# A minibinder interface on a putative pre-16S rRNA nuclease

A glycine, the second of an adjacent pair on a strand, offered bare backbone to the binder at this site on the putative pre-16S rRNA nuclease from Bacteroidota. Nearby target helices supplied both hydrophobic and charged side chains. All structures and binding outcomes described here were computed, not measured.

Target sequence: MARILAIDYGTKRCGIAVTDPLQIIAGGLTTVPTAELLPFLENYLAEEAVETIVVGQPFHLDGTPAQLTPQIRGLVRQLKRRFPQVHIALQDERLSSEEAKKVILASGAKKKKRRDKALVDKVSAAIILQDYLTTLRNEP

Starting binder: MNLKKVLKAAEKQIKIFFEKGGKLTEEQVERFREMVKNFKGGYYPNPDDAALTLLAVFIRELMQ

A model of the two together, with the target as the first chain:
Amino acid sequence: MARILAIDYGTKRCGIAVTDPLQIIAGGLTTVPTAELLPFLENYLAEEAVETIVVGQPFHLDGTPAQLTPQIRGLVRQLKRRFPQVHIALQDERLSSEEAKKVILASGAKKKKRRDKALVDKVSAAIILQDYLTTLRNEP
Amino acid sequence: MNLKKVLKAAEKQIKIFFEKGGKLTEEQVERFREMVKNFKGGYYPNPDDAALTLLAVFIRELMQ
Repeated sequence: MARILAIDYGTKRCGIAVTDPLQIIAGGLTTVPTAELLPFLENYLAEEAVETIVVGQPFHLDGTPAQLTPQIRGLVRQLKRRFPQVHIALQDERLSSEEAKKVILASGAKKKKRRDKALVDKVSAAIILQDYLTTLRNEP
Repeated sequence: MNLKKVLKAAEKQIKIFFEKGGKLTEEQVERFREMVKNFKGGYYPNPDDAALTLLAVFIRELMQ
């Protein structure tokens, strides 16, 4: 098996999470400036086997899908062009940033860490990835 | 290489969690430790953050 990688795409920063090679555990990897996202992916995929990249997509609070932004649509197009052997999936990121803040607090993190935007981005990406793994386990 | 640093950070995060009144059974602690040992995400620029994100995901899963 190969890893699954998730991206919490933002205008300034992207949170990155990955699974282990057996796709059991989702964990935050790093946060990168958005301009450096594609170089980061090129380097990471050169060293690690990744079969799927999951991009978070916005949903409304009522659970309906929001329209993909031009930035997310462009990202998906670029990923398909640059990594044609990698499957590109979309995952609901509804409230993932708010949930990230809640679980960071619940984990006992100190005030400085709770305010760390890069940490929030990494945990948000990990939540997106954890939810994607749950979807895979629940689908035939 | 970097795994030893993440494992050390994970023990630190467990201790902080307990100090803040968190509760995990011995079985859950061992499950979390195995989760960290098996998490092979490559380079970790910040092992403390890696350990914290893994604990956060683990706690979220328990709360569900």

Each step made one mutation in the parent, meaning the best design up to that point.

## Binder helices 2 and 3

In step 1, the V57→Q mutation severely compromised predicted affinity. The valine, on helix 3, had packed against the target's Q130 and hydrogen-bonded to it through the backbone. The variant could not be placed reliably, suggesting that a polar amide suited this position poorly.

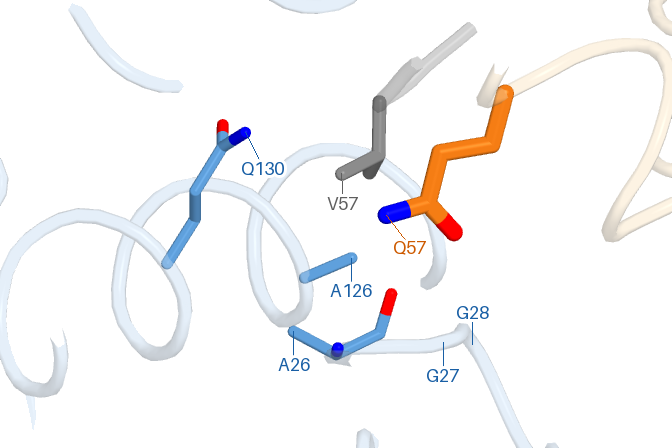
V57→Q overlaid on the parent's pose near target A26, A126 and Q130, with the old side chain gray, the new one orange and target residues blue. These views use one predicted model apiece and draw its polar contacts as dashes; a bond that most other predictions lack is treated as absent in the text.

Step 2 tested R60→N, and predicted affinity fell sharply. The helix 3 arginine had formed salt bridges with target E99 and D131, hydrogen-bonded to Q130, and lain against V103 and I127. Asparagine probably lacked the reach and charge to do the same, and no dependable binding mode emerged.

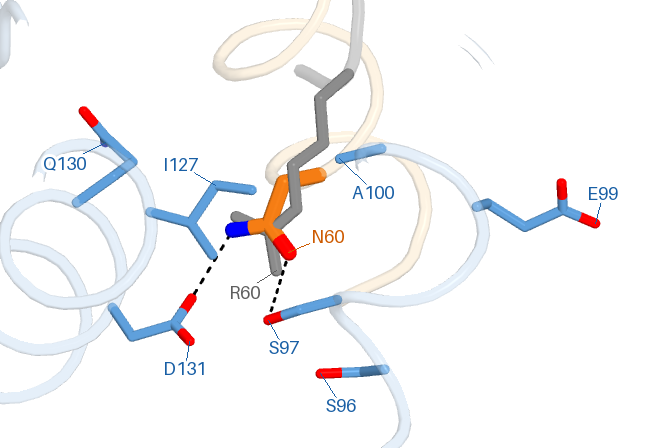
R60→N beside target E99, I127, Q130 and D131.

With F39→T installed in step 3, the design was predicted to be a far weaker binder. The helix 2 phenylalanine had rested on the target's strands at V18 and G27. The threonine variant had no well-defined placement, perhaps because a small polar group could not cover that surface.

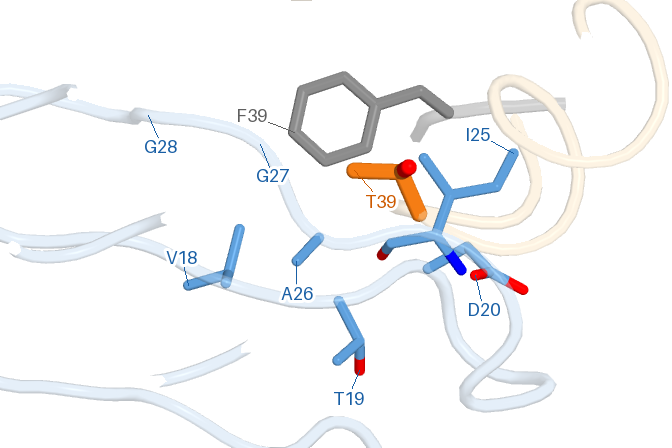
F39→T overlaid on the parent's pose near target V18, D20 and G27.

The V57→I mutation in step 4 left predicted affinity about the same. Isoleucine still met target Q130 and also reached I25, A126 and I127, while binder F39 gained contact with target D20. Binder R60 lost its hydrogen bond to target Q130, which may have offset the added packing. Valine stayed.

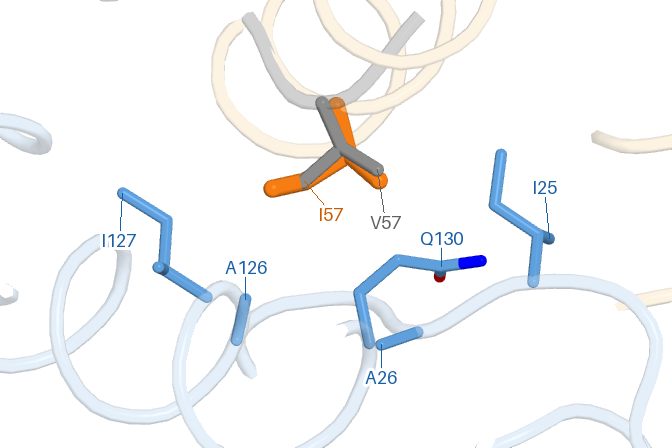
V57→I among target I25, A126, I127 and Q130.

Step 5 tried F39→A, and modelled affinity dropped steeply. Alanine removed the ring that had covered target V18 and G27, leaving no trustworthy pose. Since polar threonine and nonpolar alanine fared alike, lost bulk was the likelier cause. The starting design remained the parent.

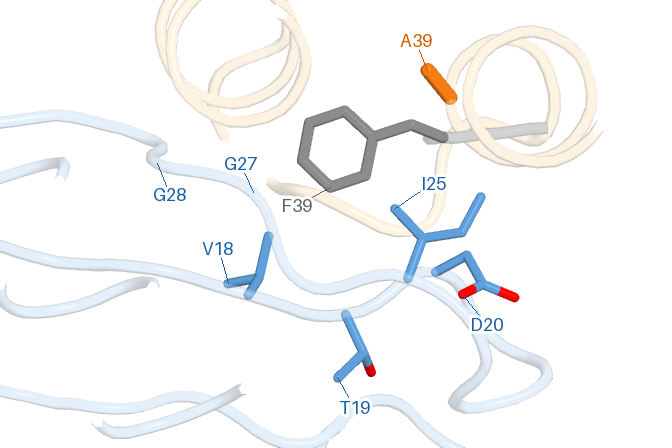
F39→A overlaid on the parent's pose near target V18, I25 and G27.

## Around the target's S107 and D20

With L55→F in step 6, the design became a better predicted binder and the new parent. The helix 3 leucine had only grazed target S107, whereas the larger ring packed against it, and binder Q13 gained a hydrogen bond to that serine's backbone. These gains apparently outweighed the loss of binder F17's contact with target A106 and binder L52's with target A109.

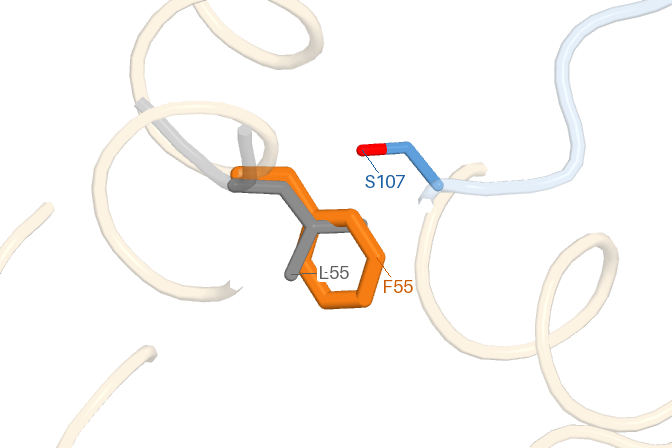
L55→F beside target S107.

In step 7, the N38→L mutation greatly weakened predicted binding and left the binder's placement uncertain. The helix 2 asparagine had merely brushed target D20 and I25, so its contacts did not explain so large a loss.

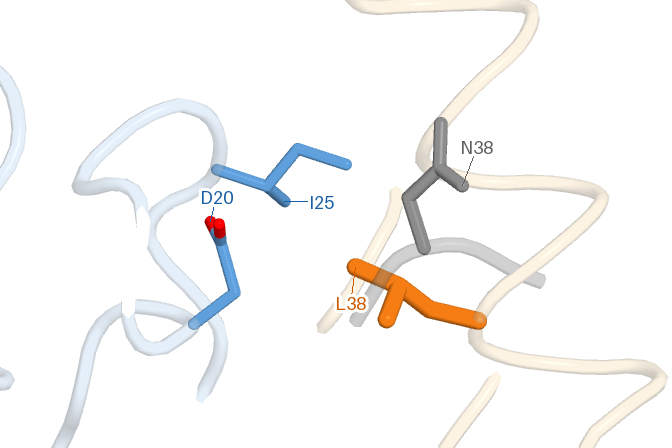
N38→L near target D20 and I25.

Step 8 introduced A56→L, and computed affinity worsened. The helix 3 alanine had fitted against target V103 and V123. Leucine kept those contacts and added target I104, but binder T53 came away from target V123. The extra bulk may have disturbed an already close fit.

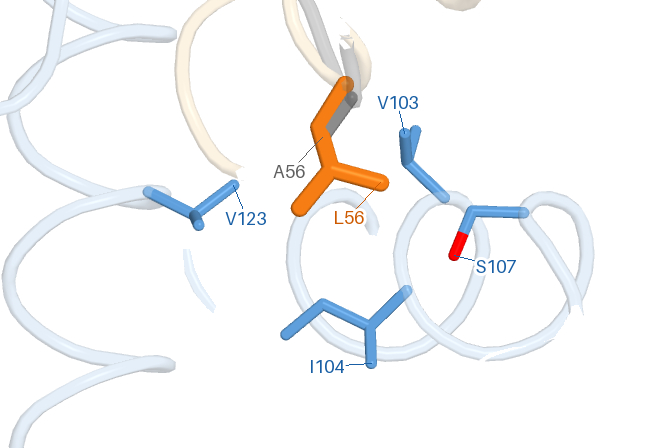
A56→L among target V103, I104, S107 and V123.

Carrying F17→Y in step 9, the design was predicted to bind about as well as the parent, which was retained. Either ring on helix 1 lay against target S107, and the added hydroxyl found no new partner.

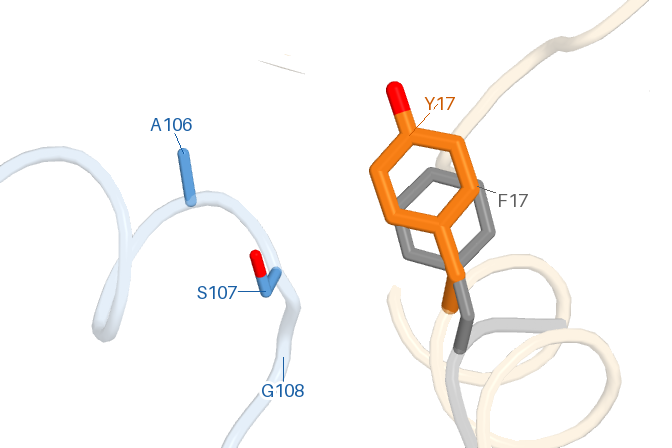
F17→Y beside target A106, S107 and G108.

## The binder's loop and the middle of helix 3

The G41→S mutation in step 10 cut predicted affinity drastically. This loop glycine had made only glancing contact with target R3, and the variant yielded no reliable pose. The contacts offered little explanation, although the loop may have needed a backbone conformation that glycine adopts more easily.

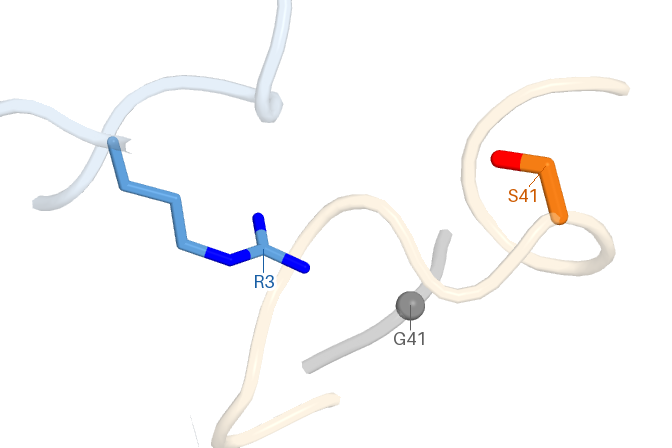
G41→S overlaid on the parent's pose near target R3.

Step 11 brought V57→M, and predicted affinity improved, making this variant the parent. In the previous parent, valine had only skimmed target A26, A126 and Q130. Methionine settled against target A126, I127 and Q130, though binder T53 lost its packing on target G28. Given the glutamine and isoleucine results, the benefit probably came from combining nonpolar character with a long, flexible chain.

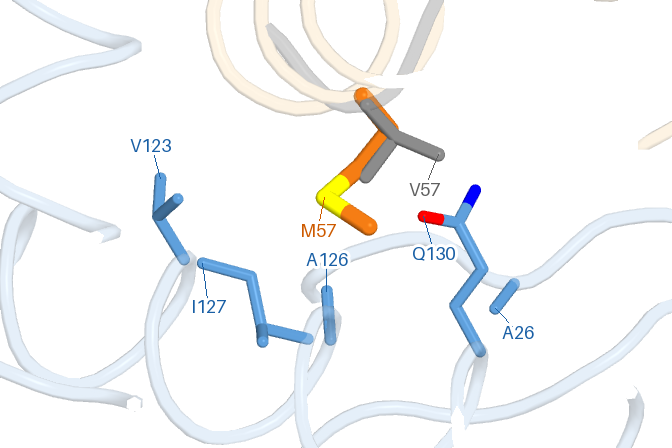
V57→M among target A26, A126, I127 and Q130.

With A56→L installed on this new parent in step 12, the design was again an inferior predicted binder. Leucine added target I104 to alanine's contact with V103. Binder I59 and M63 also reached target V103, and binder T53 regained target G28. However, binder Q13 lost its hydrogen bond to target S107, and binder D49 its packing on target K122. The added contacts seemed to come at the cost of fit elsewhere, and alanine stayed.

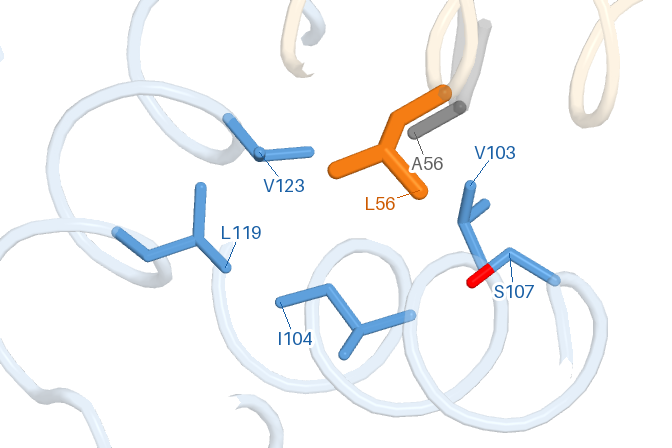
A56→L near target V103, I104, L119 and V123.

In step 13, the K40→E mutation left modelled affinity essentially unchanged and was not kept. Both loop residues hydrogen-bonded to target R3 through the backbone, which plausibly explained why reversing the side chain's charge mattered so little.

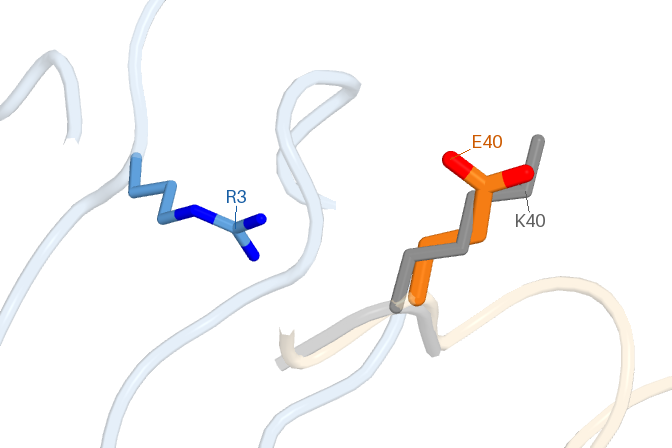
K40→E beside target R3.

## The target's glycine pair and R137

Step 14 tested A50→L, and predicted affinity rose greatly, so the mutation was carried forward. The helix 3 alanine had made no consistent target contact, whereas leucine reached target G27. Glycine has no side chain, so leucine could probably lie close over the strand.

The neighbors shifted too. Binder M35 gained contact with target I24, and binder N38 with target D20. Binder F39 formed a backbone hydrogen bond to target R3 while leaving I25 and G27, and binder Q13 lost its bond to target S107. Some of the benefit may have come from this resettling.

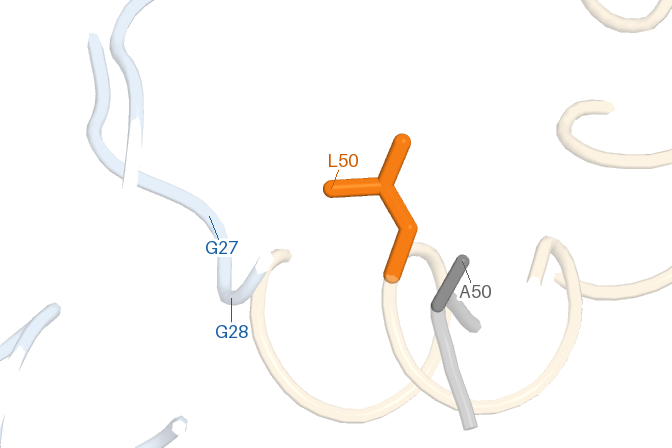
A50→L beside target G27 and G28.

With F39→Y in step 15, the design was predicted to bind less well, and phenylalanine stayed. Tyrosine kept the packing on target V18, T19 and D20, added I25 and G27, and hydrogen-bonded to the backbone of V18 and G27. Binder Q13, K40 and R60 also gained contacts. Yet binder positions 39 and 41 lost their backbone bonds to target R3, and binder M35 and N38 lost their newly acquired contacts. Accommodating the hydroxyl may have displaced helix 2 and the adjoining loop.

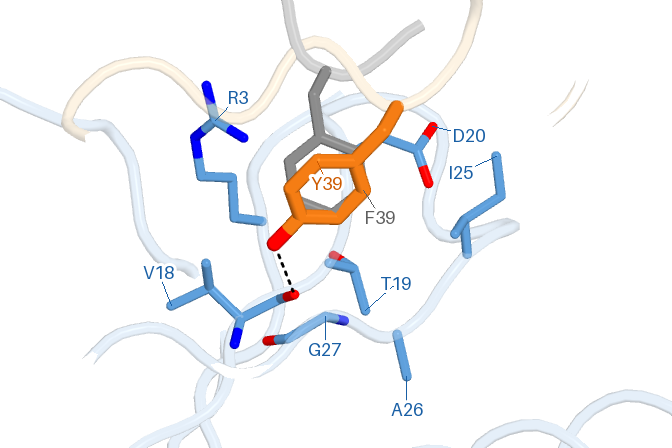
F39→Y among target R3, V18, D20, I25 and G27.

The E61→D mutation in step 16 roughly preserved predicted affinity, and the parent was kept. The helix 3 glutamate had formed a salt bridge with target R137, while the shorter aspartate only brushed target Q130. That bridge therefore appeared to contribute little.

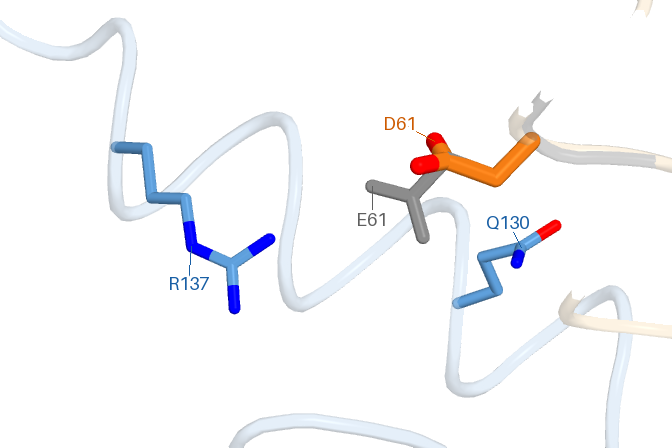
E61→D near target Q130 and R137.

## The whole interface

The best design combined L55→F, V57→M and A50→L. It had a confidently modelled interface and was predicted to bind far better than the starting design.

Final binder: MNLKKVLKAAEKQIKIFFEKGGKLTEEQVERFREMVKNFKGGYYPNPDDLALTLFAMFIRELMQ

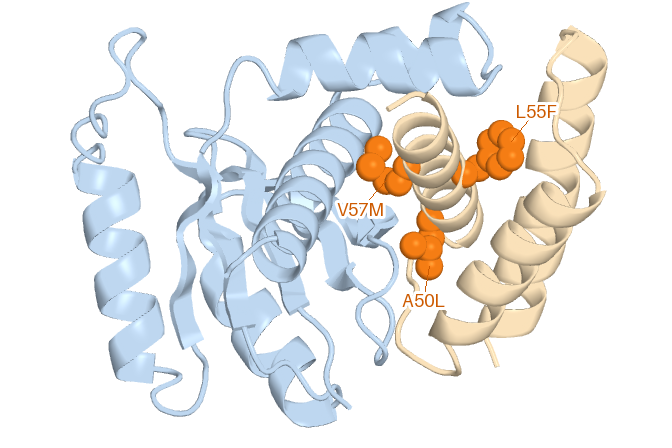
The final complex, with the target pale blue, the binder pale orange and the mutated side chains L50, F55 and M57 as orange spheres.

The predictions favored larger nonpolar side chains where helix 3 had barely reached the target: leucine at binder position 50 over target G27, phenylalanine at 55 against target S107, and methionine at 57 against target A126, I127 and Q130. They also favored keeping the binder's long, positive R60 by target E99 and D131, its F39 ring on the target's V18–D20 stretch, and its small A56 against target V103.

The binder changes to avoid, by the same predictions, were shrinking or hydroxylating F39, placing a polar amide at 57 or 60, and crowding position 56 with leucine. Binder N38 and G41 were also best left alone despite their light contacts when tested. Positions 17, 40 and 61 tolerated the substitutions tried, with no predicted gain.